# Minibinder substitutions against Bosea acyl-CoA synthetase

The target is acyl-CoA synthetase from Bosea: MVRPTADGVQIDLSAPPDLAYLAGHFPEAPIVPGVVQINWAIELAARHLQLVLEAGTQFQVKYRRVFLPGRPVTLTLTNKNGALRFDYADQGDVLSSGSIRLKHGESR

The starting binder is: SNSEAEEIAQIFLEIGFSKKGIELFKKVLKKLGINVDVEKIKEKYKEYLSKLTFEEFVKLIEEILN

Predicted structure:
Amino acid sequence: MVRPTADGVQIDLSAPPDLAYLAGHFPEAPIVPGVVQINWAIELAARHLQLVLEAGTQFQVKYRRVFLPGRPVTLTLTNKNGALRFDYADQGDVLSSGSIRLKHGESR
Amino acid sequence: SNSEAEEIAQIFLEIGFSKKGIELFKKVLKKLGINVDVEKIKEKYKEYLSKLTFEEFVKLIEEILN
């Protein structure tokens, strides 16, 4: 389910269990890797916010709790003040949050 | 930058030598506009596992980014 917000969207999702093969160190303890979380935020921002990142973009992510497959999670995407911000939350508990600075003049 | 090198290092801690993890990481870096030789960072990650501290690994990534 996708819900528009004032500055972006909220997206309900659940990571499929087969993502465990992307975690090179822990095949028996499946987690959603941070690189997957970043990639999904970028792709869903392109799809739902028509937002395309450009060369030289800076990024930062904070990982607070492990993102486990199979749980209902809400992704919040916010496009404000020249940055794409995202967080993933499990019933209000923030799992991770990130910021990706958008380059001037490259999004068309 | 120093913060980007630390983020890159943390991603390698999660994906290790996973072929699909590394391919996804190359795609993500391209989307972020970060032009870096991920295979060179992978070689430094091998050194990290054998003899480097995390801080030394981050510093080597900073050098590759610059």
């Amino acid at each position: 389910m996708v819900r528009p917000t004032a500055d972006g969207v909220q997206i309900d999702l659940s990571a499929p269990p087969d993502l465990a093969y992307l975690a090179g160190h822990f095949p028996e303890a499946p987690i959603v890797p941070g690189v997957v979380q970043i990639n999904w935020a970028i792709e869903l921002a392109a799809r739902h916010l028509q937002l395309v990142l450009e060369a030289g973009t800076q990024f930062q992510v904070k990982y607070r709790r492990v993102f486990l497959p199979g749980r209902p999670v809400t992704l919040t995407l916010t496009n404000k003040n020249g940055a794409l911000r995202f967080d993933y939350a499990d019933q209000g508990d923030v799992l991770s949050s990130g910021s990706i600075r958008l380059k001037h003049g490259e999004s068309r | 930058s120093n913060s980007e090198a630390e983020e890159i290092a943390q991603i390698f801690l999660e994906i290790g030598f996973s072929k699909k993890g590394i391919e996804l990481f190359k795609k993500v870096l391209k989307k972020l506009g970060i032009n870096v030789d991920v295979e060179k960072i992978k070689e430094k990650y091998k050194e990290y596992l054998s003899k480097l501290t995390f801080e030394e690994f981050v510093k080597l990534i900073e050098e590759i980014l610059n």

Every structure here, and every gain, loss or tie, is a computed estimate rather than a measurement.

## The faces of the first two helices

Problem: In round 1, what does L32I do to the binder?

Solution: Predicted affinity is lower. L32, on the binder's second helix, rests against target I42, F59 and I100, and its backbone hydrogen-bonds to target T57. The variant cannot be placed reliably. Isoleucine is similarly hydrophobic but branches nearer the backbone, so shape probably matters here.

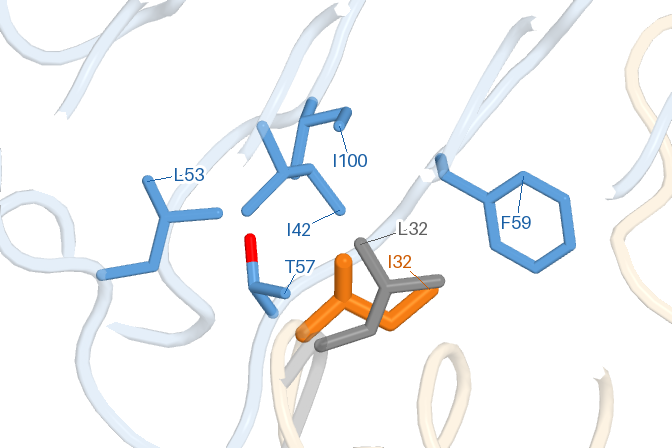
L32I near target I42, F59 and I100, with the old side chain gray, the new one orange and target residues blue. Each close-up shows one of several predicted models, with close polar atoms joined by dashes; the text counts only contacts that most of the models share.

Problem: How does round 2 fare with I15M, G16D, L24Y and L32I?

Solution: It scores below the working design, still the starting sequence. Binder I15 had a backbone hydrogen bond with target G24, G16 grazed target H25, and L24 lay against target V35, V36 and N39. The new pose is uncertain. L32I already loses alone, so the others cannot be judged separately.

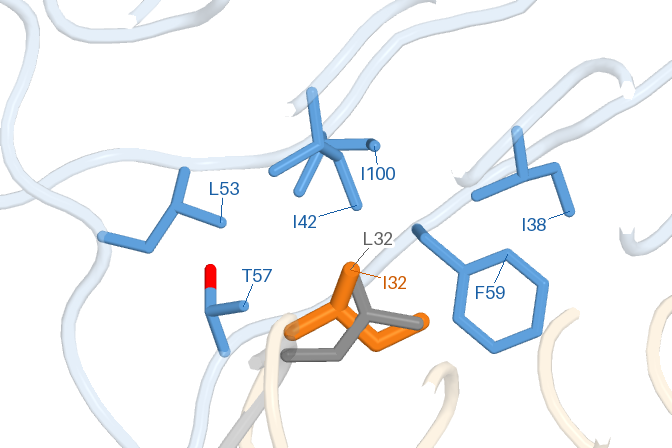
L32I beside target I38, I42, F59 and I100.

Problem: What follows from E7D in round 3?

Solution: Predicted affinity is about unchanged, and E7 stays. The shorter acid on the first helix still touches target F59 and hydrogen-bonds to the target V61 backbone, but stops packing against Q60 and V61. Binder E4 gains a bond to the target F59 backbone and binder Q10 meets target Y63, perhaps compensating.

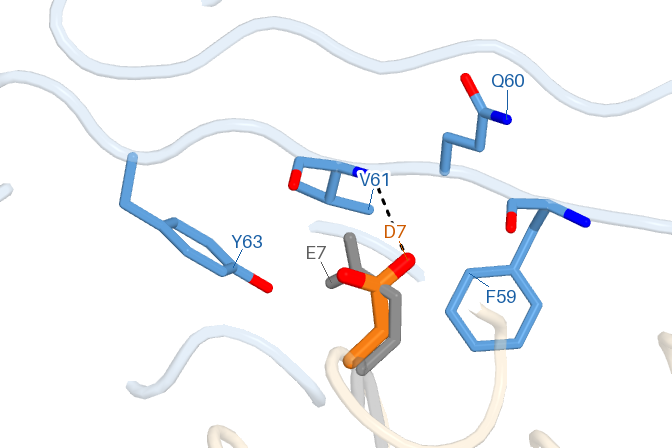
E7D with target F59, Q60 and V61.

Problem: Round 4 tries E4R. What happens?

Solution: The variant scores below the working design. E4, early in the first helix, lies against target Q58 and F59. Arginine reverses the charge and adds length, either of which might interfere, but no dependable pose emerges.

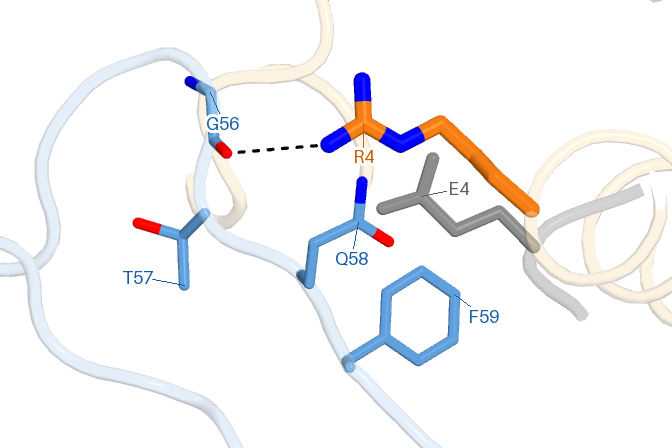
E4R near target Q58 and F59.

Problem: And E14R in round 5?

Solution: Predicted affinity is lower. Late in the first helix, E14 leans on target P33 and hydrogen-bonds to the target G34 backbone. Arginine's placement is unresolved, but it cannot accept hydrogen bonds as a carboxylate does, which may explain the loss.

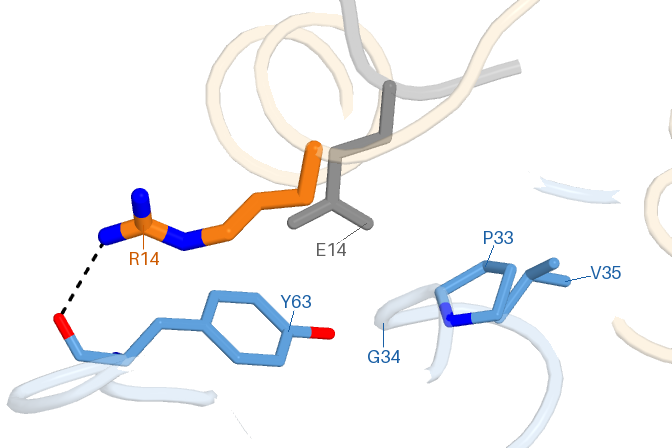
E14R beside target P33, G34 and V35.

## The second helix and its surroundings

Problem: What does L29M bring in round 6?

Solution: Predicted affinity is higher, and this becomes the working design. L29 had no lasting target contact, whereas M29 reaches target F59. Methionine's long, flexible side chain plausibly suits that aromatic ring. Elsewhere, binder K27 gains a salt bridge with target E43, while binder F25 loses its packing against target V35.

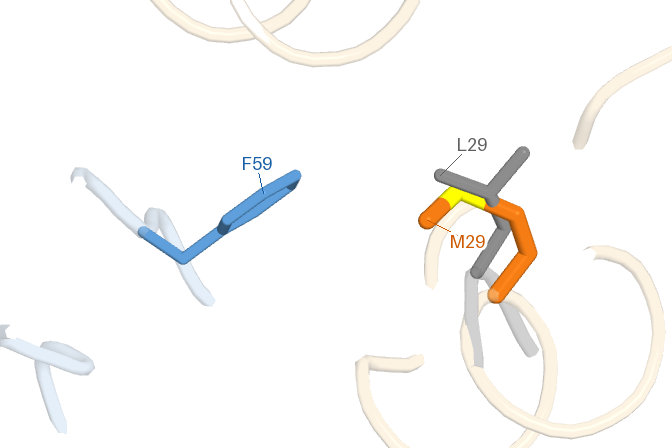
L29M and target F59.

Problem: How does G33Q compare in round 7?

Solution: It scores below the working design. G33, in the loop after the second helix, shares a backbone hydrogen bond with target G56. The glutamine variant has no trustworthy pose in this sequence context, leaving the cause open.

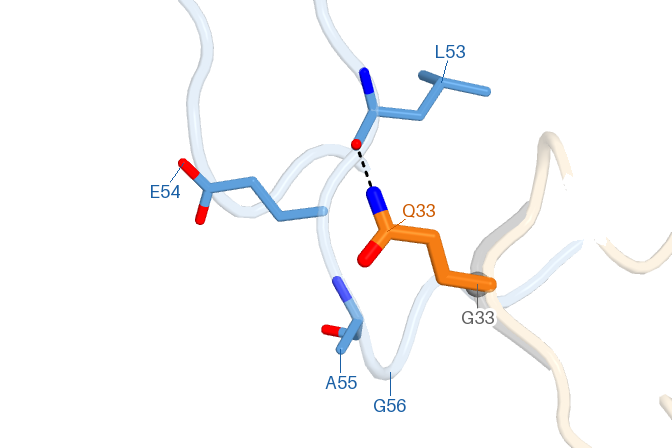
G33Q near target L53, E54, A55 and G56.

Problem: Round 8 combines S1Q, L13Q, E14R and K31L. With what result?

Solution: Predicted affinity is far lower, and the binding arrangement is unclear. Binder S1 had no regular contact, L13 bonded through its backbone to target H25, and K31 engaged target N39, I42 and E43. E14R, unfavorable alone, probably contributes, though it need not explain the whole drop.

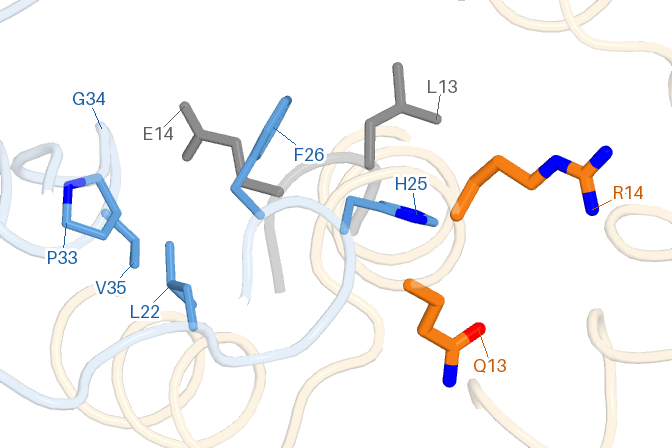
E14R and L13Q, laid onto the earlier pose, near target H25, P33 and G34.

Problem: What does K31L do alone in round 9?

Solution: It scores about level with the working design and is not kept. Leucine preserves the second helix's contact with target I42 but gives up the hydrogen bond to target N39 and the salt bridge with target E43. Those polar links therefore seem dispensable, perhaps because water competes for them.

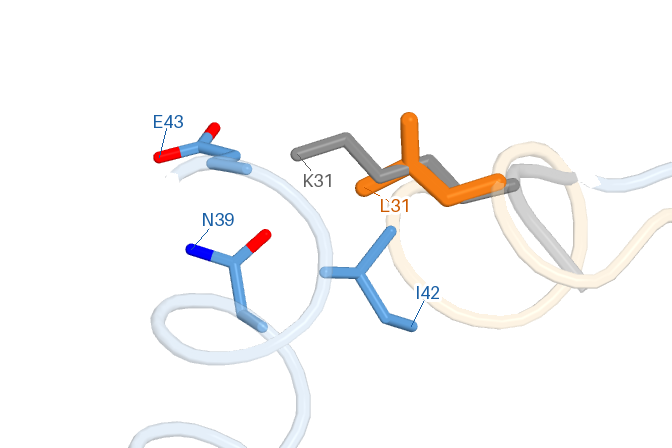
K31L with target N39, I42 and E43.

Problem: Where do E4S, E14W, V28F and L32I leave round 10?

Solution: Far below the working design, with no reliable pose. Binder V28 had fitted against target V35 and N39, where phenylalanine might be too bulky. However, L32I is present again, and the contacts of E4 with target Q58 and E14 with target P33 and G34 are also at stake.

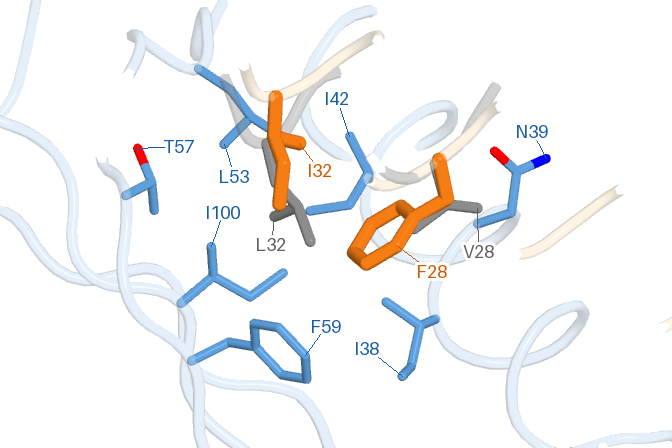
L32I and V28F near target N39, I42 and F59.

Problem: What is the effect of I34F in round 11?

Solution: Predicted affinity is lower. Binder loop residue I34 sits against target F59. A second aromatic ring might crowd this spot, although the variant's pose is too uncertain to confirm that.

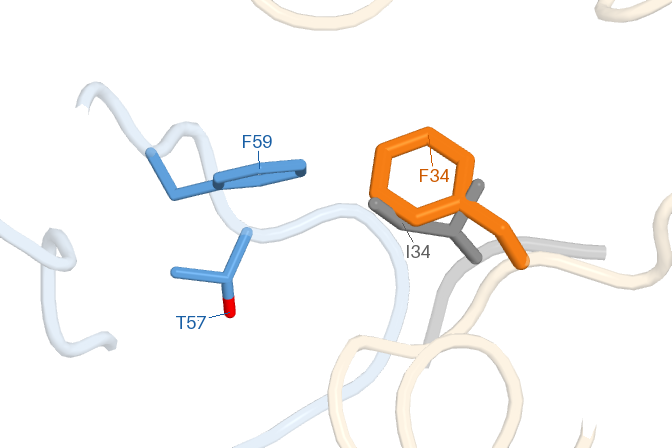
I34F beside target T57 and F59.

Problem: How do E7T, L32P, Y45E and L49I perform in round 12?

Solution: Together they score far below the working design and yield no convincing pose. Y45 and L49, on the binder's third helix, had no persistent target contact by now, while E7 and L32 both touched target F59. Proline could disrupt the second helix, but nothing isolates its effect.

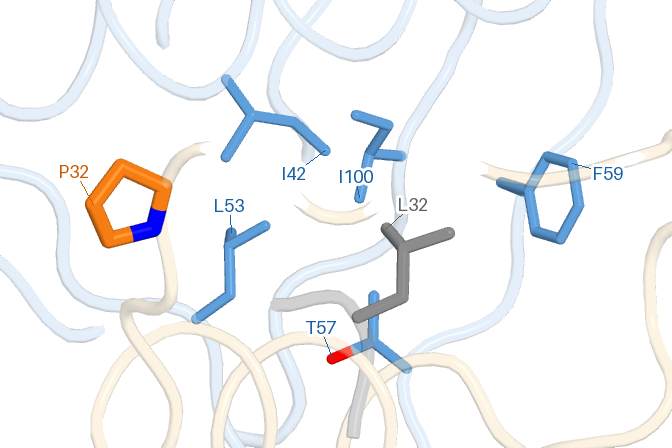
L32P, laid onto the earlier pose, near target I42, F59 and I100.

## Contacts with the target's backbone and nearby side chains

Problem: What happens with E4N in round 13?

Solution: Predicted affinity is much higher, and N4 joins M29 in the working design. E4 had rested on target Q58. N4 instead hydrogen-bonds to the backbone of target T57 and F59 and nestles against F59. Its short amide can both donate and accept hydrogen bonds, which likely suits this strand edge better than glutamate or arginine.

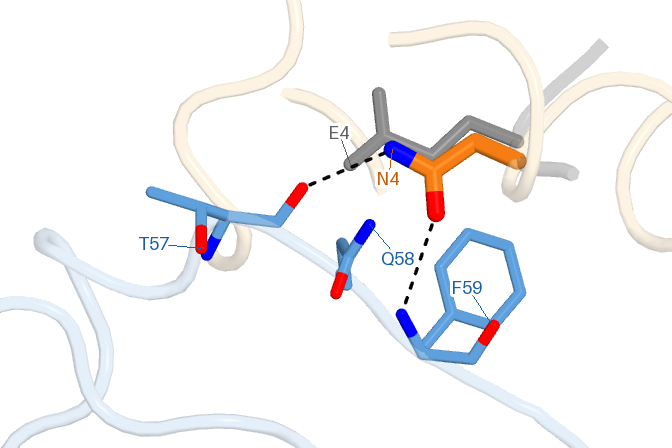
E4N with target T57, Q58 and F59.

Problem: Round 14 introduces E14N. How does it fare?

Solution: It scores far below the working design. Binder E14 had contacted target P33 and the G34 backbone, and the variant cannot be positioned with confidence. Asparagine is shorter and uncharged, so it may lack the reach or acceptor strength needed.

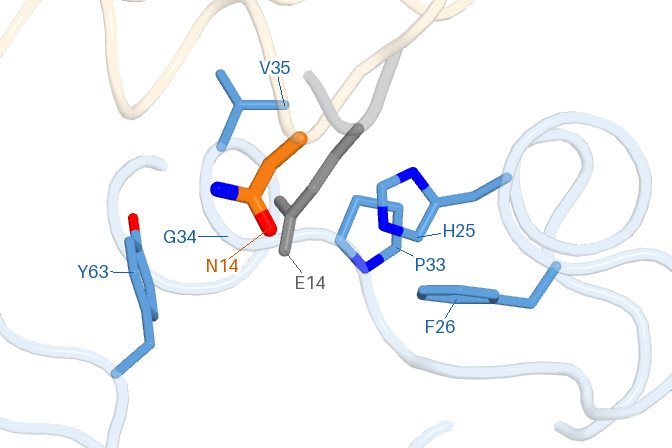
E14N near target P33, G34 and V35.

Problem: What comes of Q10K, F17L, K20E and G33Q in round 15?

Solution: Predicted affinity is much higher, and all four enter the working design. Binder Q33 hydrogen-bonds to the target L53 backbone and lies against target E54 and A55, where glycine had only brushed the loop. Binder position 10 shifts its faint contact from target Y63 to V61, and position 17 stays off the interface. Binder E20 only skims target A20 and Y21, whereas K20 packed against Y21, a contact binder L24 now gains.

Q33's new contacts may help, but G33Q lost in round 7. Its value could depend on N4 or its companions here, and no single substitution can take the credit.

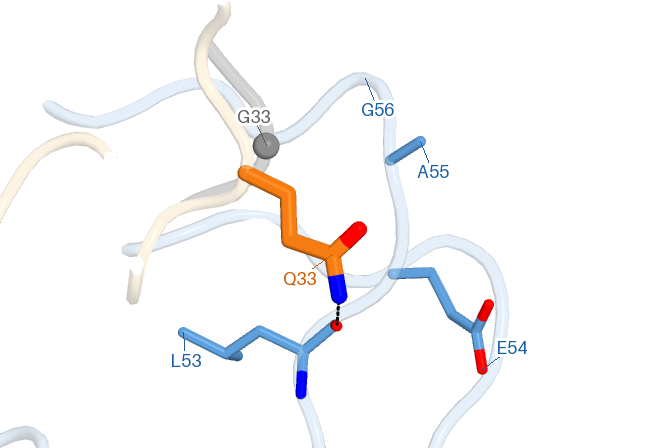
G33Q with target L53, E54 and A55.

Problem: What does F25T change in round 16?

Solution: The variant scores below the working design. Both side chains make only glancing contact with target V35, so local contacts explain little. Binder Q33 loses its bond to target L53, suggesting that phenylalanine supports the binder's own shape.

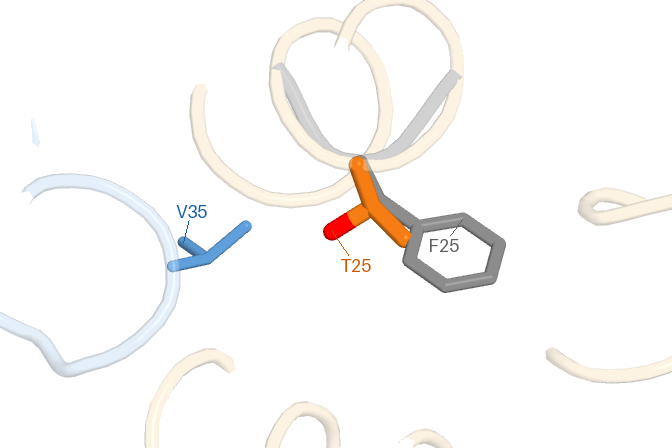
F25T beside target V35.

Problem: How does E14F compare in round 17?

Solution: Predicted affinity is far lower. E14 now hydrogen-bonds to the backbone of target G34 and V35, and through its own backbone to target H25. F14 packs against target F26, I31 and P33 but makes none of those bonds. Together with E14R and E14N, this suggests that the loop needs glutamate's reach and carboxylate.

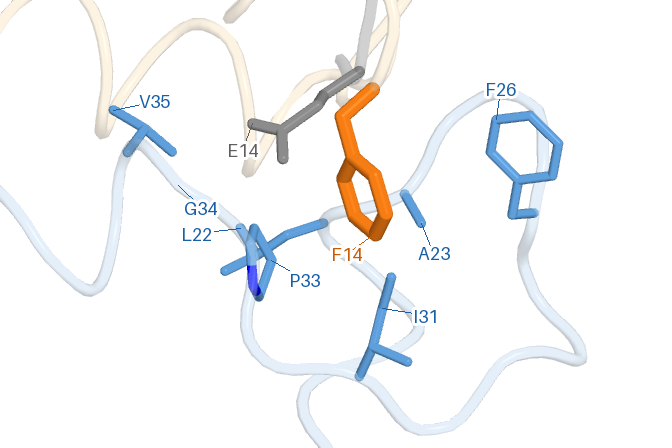
E14F near target F26, I31, P33 and G34.

Problem: What do E14I, E20L, L32F and I34F give in round 18?

Solution: A design that scores far below the working one, with an undetermined pose. Binder E20 was peripheral, but E14I removes the carboxylate facing target G34 and V35, while L32F and I34F add bulk beside target F59. Their separate shares are unknown.

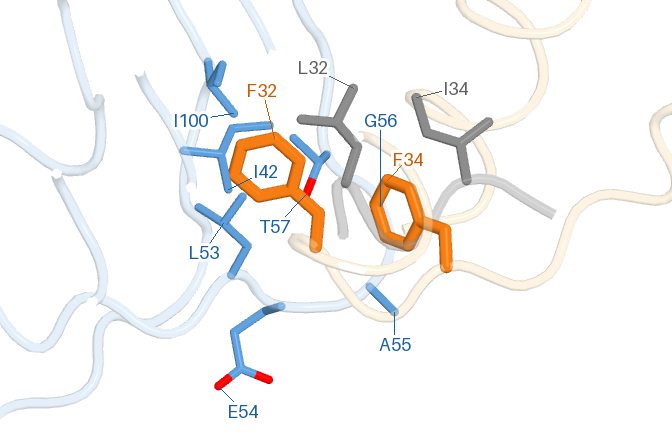
L32F and I34F, laid onto the earlier pose, near target I42, T57 and I100.

## The whole interface

The best design is that of round 15, carrying E4N, Q10K, F17L, K20E, L29M and G33Q. Its predicted affinity is far higher than the starting binder's, and its interface is modelled with confidence.

Its sequence is: SNSNAEEIAKIFLEIGLSKEGIELFKKVMKKLQINVDVEKIKEKYKEYLSKLTFEEFVKLIEEILN

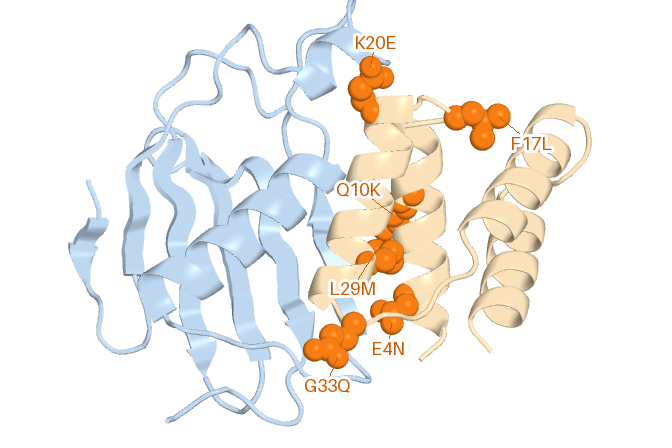
The final complex, target pale blue and binder pale orange, with side chains that differ from the start as orange spheres.

The predictions favor surrounding target F59 with nonpolar binder side chains: I11, M29, L32 and I34. Binder L24 and V28 cover the target helix around V35 and N39.

They also favor polar groups that meet the target's backbone: a short amide at binder position 4 for T57 and F59, an acid at 7 for V61, and glutamate at 14 for G34 and V35. Binder Q33 reaches target L53, but is supported only in the final combination. Position 31 accepts lysine or leucine.

The predictions argue against replacing binder E14, or introducing arginine at 4, threonine at 25, isoleucine at 32 or phenylalanine at 34.